# Designing an antibody Fv against a plasmid stabilization system protein

Our target was the plasmid stabilization system protein from Verrucomicrobiota: MKPIGVHAEAMEELADAMAFYESRAAGLGIDLQEKVDAAFARIQQSPEAWPPHKRGRFRKFFVERFPYVVFYLELPESILIVAIAHASRRPDYWTRRRVAE

We began with this Fv, its heavy chain (HC) and light chain (LC) each numbered sequentially: VH: DVQLQESGPSLVKPSQTLSLTCSVTGDSKSGGSLSWIRKFPGNRLEYMGYVNLNGEAYYNPSLKSRISITRDTSKNQYYLDLNSVTTEDTATYYCANLFLDYWGQGTLVTVSA VL: DIVLTQSPATLSVTPGNSVSLSCRASQSVSFFLHWYQQKSHESPRLLIKYVSIRASGIPSRFRGRGRGTRFRLSINSVETEDFGMYFCQQQKGSPWTFGGGTKLEIK

Every structure and every effect on binding described here came from computation, and none was measured.

## The light chain around target D37

The first trial paired HC L53E in CDR-H2 with LC F32N in CDR-L1, and predicted affinity fell sharply. HC L53 had only grazed target S23, whereas the ring of LC F32 had rested against target L14, Q33 and D37. The variant could not be placed reliably, so its contacts were unknown. Trading that ring for a small amide looked the likelier cause, but this trial could not separate the mutations.

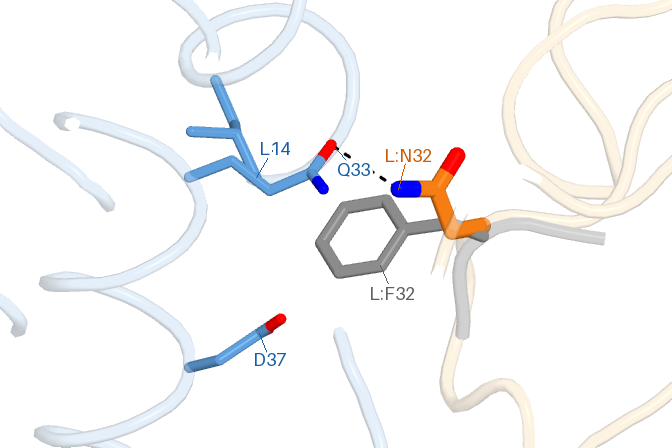
LC F32N beside target L14, Q33 and D37, with the old side chain in gray, the new one in orange and target residues in blue. The close-ups each come from a single predicted structure, whose polar contacts are dashed; some don't hold up in repeat predictions, and the text doesn't count them.

Back on the starting design, still our incumbent, LC F32R came with LC I53K in CDR-L2. Again predicted affinity fell a long way. LC I53 had lain against target A8 and M11, so both mutations put a positive charge where a hydrophobic side chain had met the target. That was plausibly a poor exchange, though there was no dependable model of the complex to inspect.

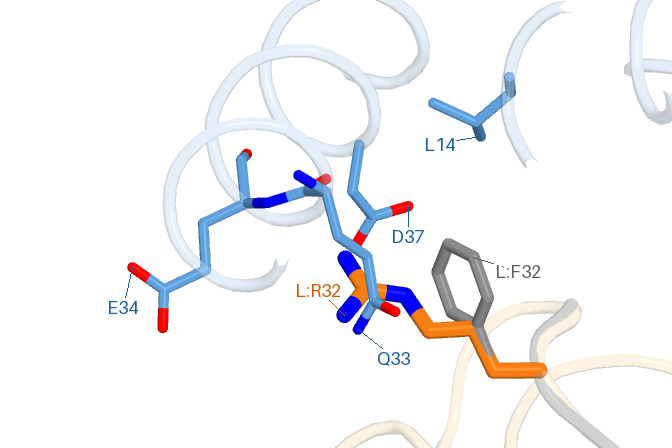
LC F32R, overlaid on the incumbent's pose, with target L14, Q33, E34 and D37.

What about LC F32K alone? Predicted affinity fell steeply, and the binding pose was once more uncertain. You might have expected lysine to pair with target D37, but this mutation was enough to do the damage. Together with the asparagine and arginine variants, it suggested that the site needed the broad nonpolar face of phenylalanine more than a polar partner.

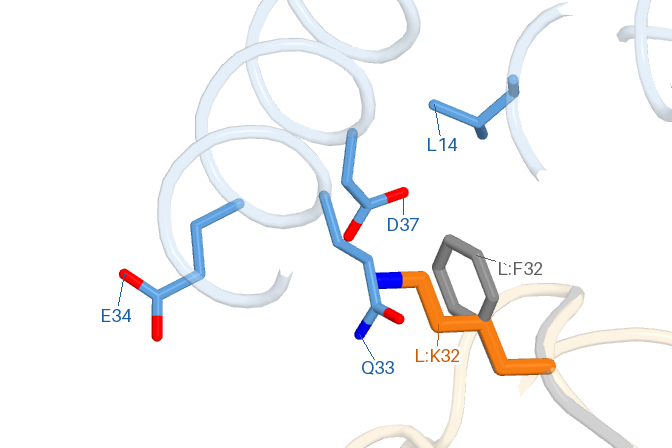
LC F32K, superimposed on the incumbent's pose, among target L14, Q33, E34 and D37.

Nearby in CDR-L1, the next trial made LC S30N, and predicted affinity fell. Serine had hydrogen-bonded to target D37, and so did asparagine. The framework residue LC K49 even gained a salt bridge to target E12. The contacts therefore did not explain the loss, and the starting design stayed.

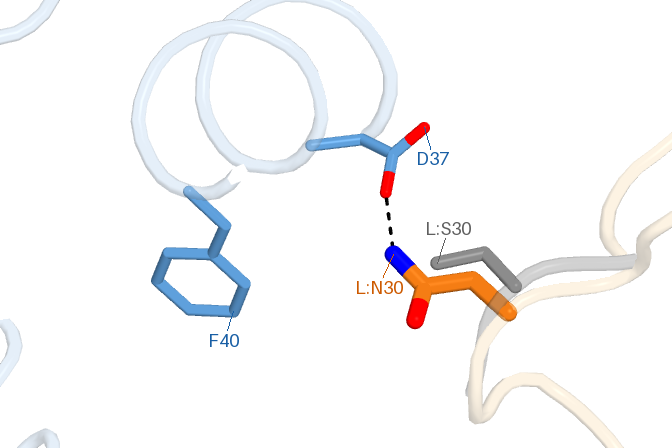
LC S30N with target D37 and F40.

## CDR-H3 and the surrounding loops

In CDR-H3, two neighbours traded side chains through HC L98F and HC F99L. Predicted affinity rose, and this design became the incumbent. At HC 98, leucine had leaned on target E22, and phenylalanine kept that contact while reaching target I30. At HC 99, the old ring had covered target M18 and A19, while the new leucine settled on target A15. The larger side chain may have fitted this helical surface better from HC 98, but the gain belonged to the pair.

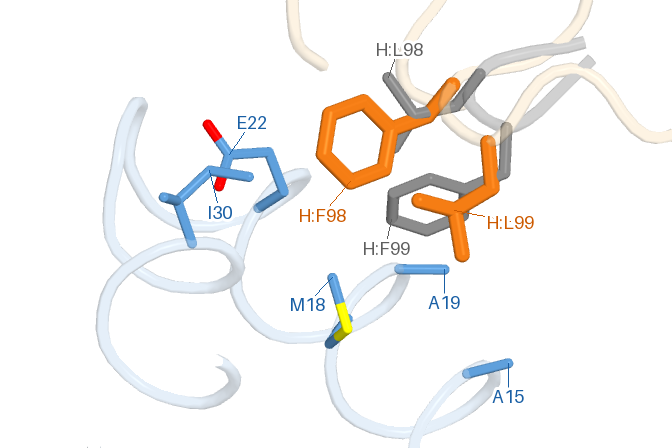
HC L98F and HC F99L against target A15, M18, A19, E22 and I30.

With that swap carried forward, HC S33R in CDR-H1 and HC N52D in CDR-H2 brought a large fall in predicted affinity. HC S33 had only skimmed target E22 and S23, while HC N52 had hydrogen-bonded to the backbone of target E22 and touched S23. No trustworthy pose emerged. Arginine may have been too bulky, or aspartate, lacking asparagine's hydrogen-bond donor, may have sat badly beside the acidic target E22.

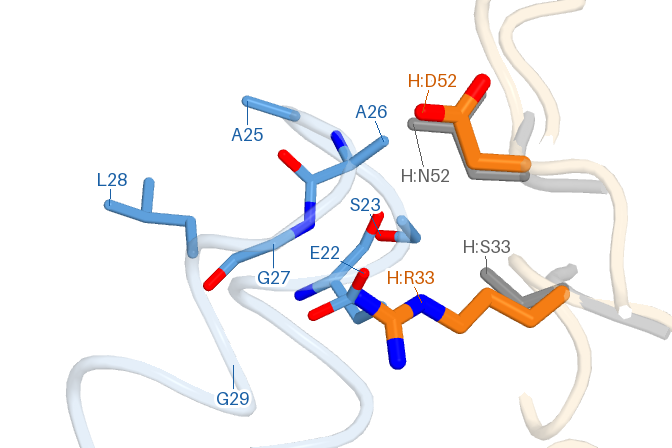
HC N52D and HC S33R, laid onto the incumbent's pose, near target E22, S23 and A25 through G29.

The next trial shortened two side chains, with HC N54S and LC I53V, and predicted affinity fell. In CDR-H2, HC N54 had hydrogen-bonded to the backbone of target R24, whereas serine scarcely reached target S23 and R24. LC V53 still met target A8 and M11, as isoleucine had. The missing hydrogen bond was the visible change, although valine's smaller surface could also have mattered.

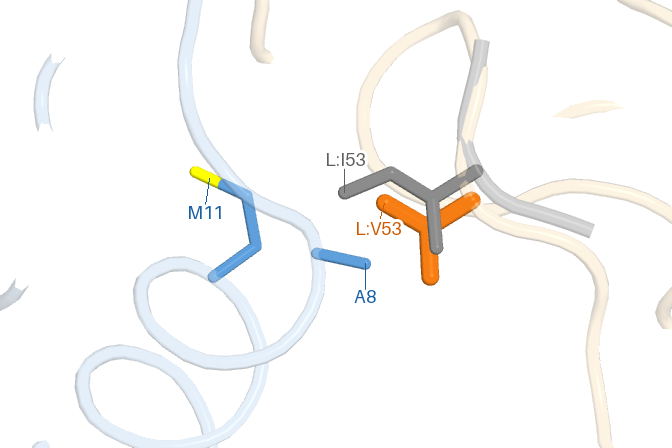
LC I53V next to target A8 and M11.

When HC F98K was combined with LC F31L, predicted affinity fell heavily. Each mutation removed an aromatic ring: HC F98 had sat against target E22 and I30, and LC F31, in CDR-L1, against target M11 and F40. The variant's placement was unresolved, so lost hydrophobic packing, at either site or both, remained an inference.

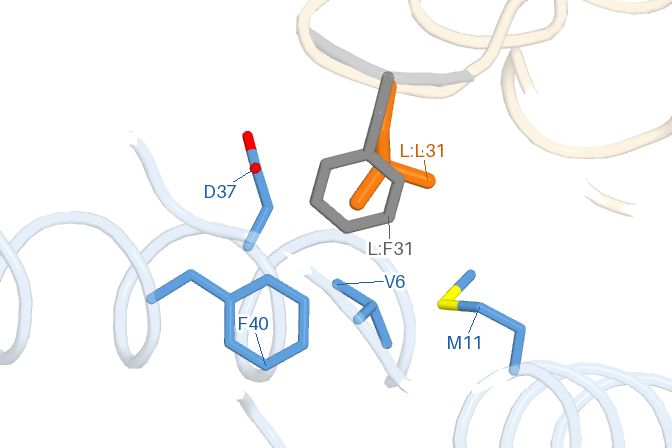
LC F31L, overlaid on the incumbent's pose, with target V6, M11, D37 and F40.

Then came HC F98Y with LC S30N, and predicted affinity fell far below the incumbent's. Tyrosine kept target E22 but exchanged target I30 for A19. LC N30 retained the hydrogen bond to target D37 and also pressed against it, and LC F32 regained contact with target L14. Since LC S30N had already been costly alone, we could not simply blame the added hydroxyl at HC 98.

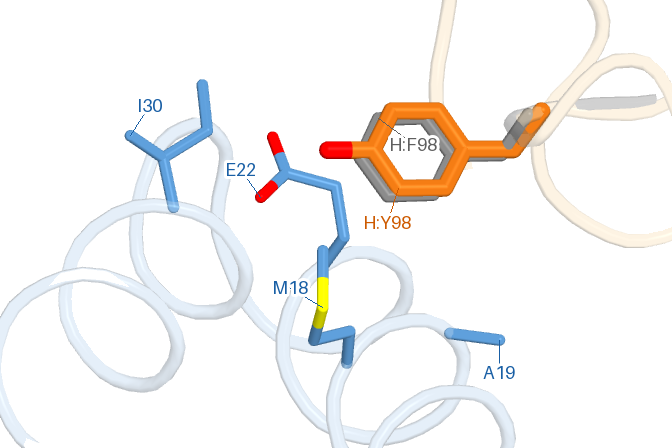
HC F98Y among target M18, A19, E22 and I30.

HC N52Y and HC F98W brought in larger aromatics, and the fall in predicted affinity was large. Tryptophan spread across target M18, A19, E22, G29 and I30. Tyrosine lay against target E22 and A26, hydrogen-bonding to E22 and the backbone of G27. But HC Y50, N54 and E56 lost their hydrogen bonds to the backbone of target G27, R24 and A26, respectively. The added bulk seemed to have gained packing at the expense of the CDR-H2 network.

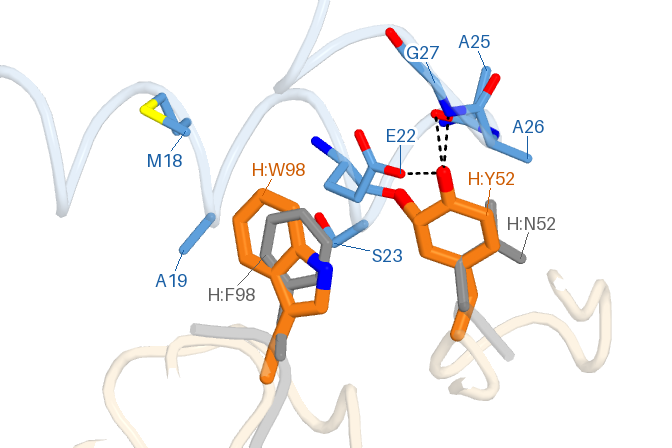
HC N52Y and HC F98W with target M18, A19, E22, S23 and A25 through G27.

Over on the light chain, LC F32P with LC Y50D made predicted affinity fall sharply. In the incumbent, LC F32 had contacted target Q33 and D37, and LC Y50, in CDR-L2, had covered target M11 and A15. The new complex could not be modelled with confidence. Proline may have distorted CDR-L1 besides removing its ring, and aspartate offered a charge to a nonpolar patch.

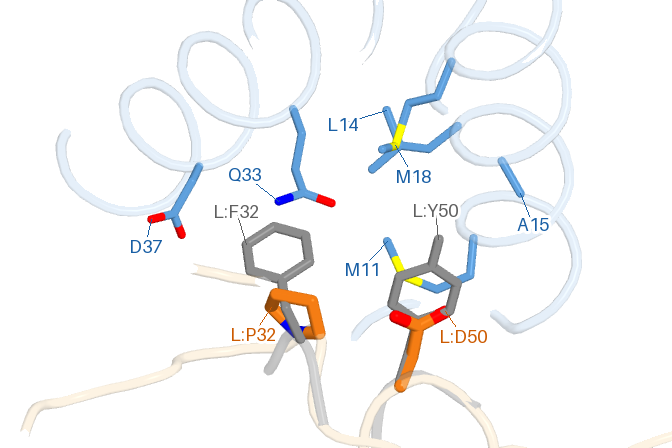
LC F32P and LC Y50D facing target M11, L14, A15, M18, Q33 and D37.

## The heavy chain along target A15 to R24

With the single mutation HC S33V in CDR-H1, predicted affinity rose, giving us a new incumbent. Where serine had hardly met target E22 and S23, valine nestled against both. Its neighbours changed too: HC L53 formed a main-chain hydrogen bond with the backbone of target S23, and HC F98 picked up target M18 and A19. A compact, branched side chain apparently filled a gap that arginine may have overfilled.

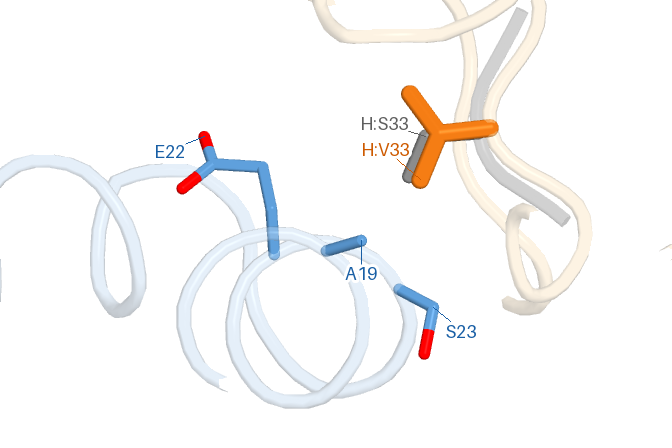
HC S33V beside target A19, E22 and S23.

On that background, HC N54R left predicted affinity about where it was. Arginine hydrogen-bonded to the backbone of target R24, as asparagine had, and added some packing there without evident benefit. Recall that serine had lost this bond, so perhaps reaching the backbone mattered more than which side chain did it. The incumbent kept its asparagine.

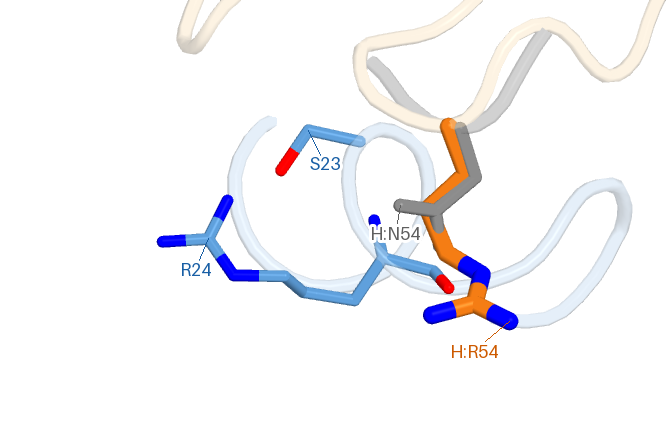
HC N54R with target S23 and R24.

Back in CDR-H3, the trial of HC F98G with HC L99F ended in a steep fall in predicted affinity. HC F98 had spanned target M18, A19 and E22, and glycine made no lasting contact. At HC 99, phenylalanine met target M18 and A19 in place of leucine's contact with A15. A ring there apparently could not make up for an empty, more flexible HC 98.

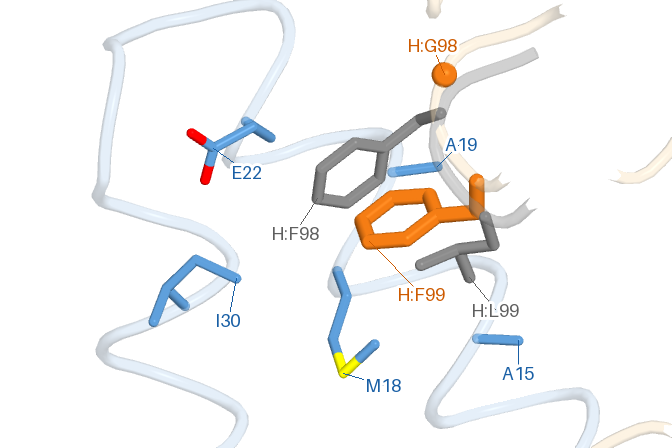
HC L99F and HC F98G near target A15, M18, A19, E22 and I30.

And HC F98I by itself? Predicted affinity fell by a wide margin. Isoleucine still touched target A19 and E22 but missed M18, and HC V33 lost its contact with target E22. This was our cleanest evidence about HC 98: hydrophobicity alone seemed insufficient without the reach and flat shape of phenylalanine.

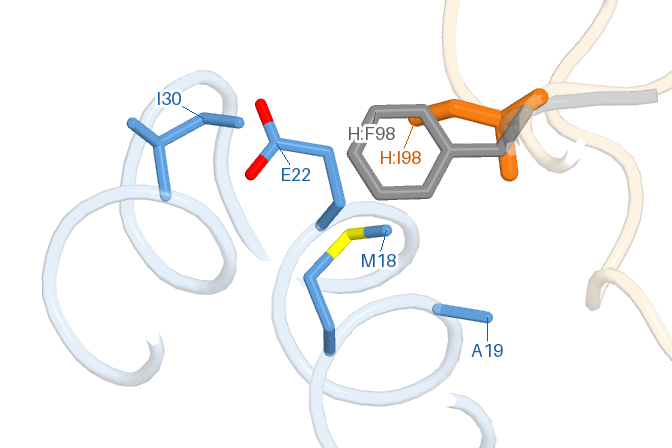
HC F98I against target M18, A19, E22 and I30.

After HC L53T in CDR-H2, predicted affinity was essentially unchanged. Leucine had rested on target S23 and bonded to it backbone to backbone. Threonine gave up the packing but still hydrogen-bonded to that backbone, which suggested that the leucine side chain contributed little. The mutation was not carried forward.

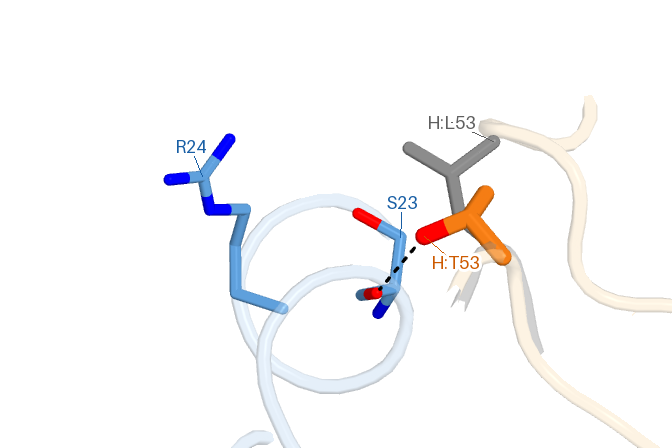
HC L53T alongside target S23 and R24.

Pairing HC L99I with LC S30A produced a large fall in predicted affinity. HC L99 had lain on target A15, but isoleucine, which branches closer to the backbone, found no stable contact. Alanine at LC 30 lacked the hydroxyl that had bonded to target D37 and merely brushed that residue. Either loss, or both, could have been responsible.

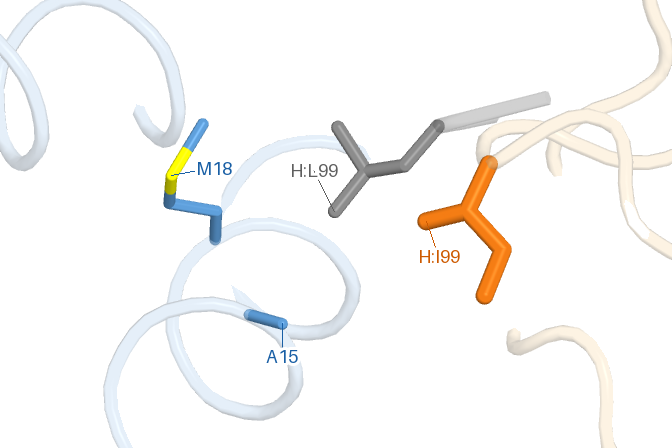
HC L99I with target A15 and M18.

## The interface as a whole

The best design carried HC S33V, HC L98F and HC F99L with an unchanged light chain, and its predicted affinity stood far above that of the start: VH: DVQLQESGPSLVKPSQTLSLTCSVTGDSKSGGVLSWIRKFPGNRLEYMGYVNLNGEAYYNPSLKSRISITRDTSKNQYYLDLNSVTTEDTATYYCANFLLDYWGQGTLVTVSA VL: DIVLTQSPATLSVTPGNSVSLSCRASQSVSFFLHWYQQKSHESPRLLIKYVSIRASGIPSRFRGRGRGTRFRLSINSVETEDFGMYFCQQQKGSPWTFGGGTKLEIK

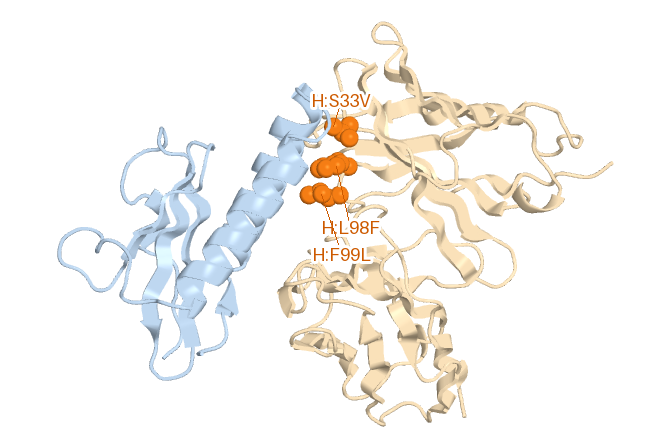
The whole final complex, with the target in pale blue, the binder in pale orange and the side chains that differ from the start as orange spheres.

So what did this target want? In a confidently modelled interface, the predictions favored phenylalanine at HC 98 over target M18, A19 and E22, accompanied by leucine at HC 99 on target A15 and a compact valine at HC 33 against target E22 and S23. They also favored keeping the hydrogen bonds from HC Y50, N52, N54 and E56 to target E22 and the nearby backbone. HC 53 and HC 54 each tolerated a replacement that still bonded to that backbone.

On the light chain, the favored design kept a small hydroxyl at LC 30 for target D37 and, most clearly, phenylalanine at LC 32 against target Q33 and D37. It retained aromatic or hydrophobic side chains at LC 31, 50 and 53 over target I4, F40, M11 and A8, although those positions were changed only in pairs. Salt bridges joined LC K49 to target E12 and LC K92 to target D37.

Overall, the predictions favored a close fit over sheer size, and they argued against putting charges in place of the packing rings, trimming away hydrogen-bonding groups, or adding bulk that cost CDR-H2 its bonds to the target backbone.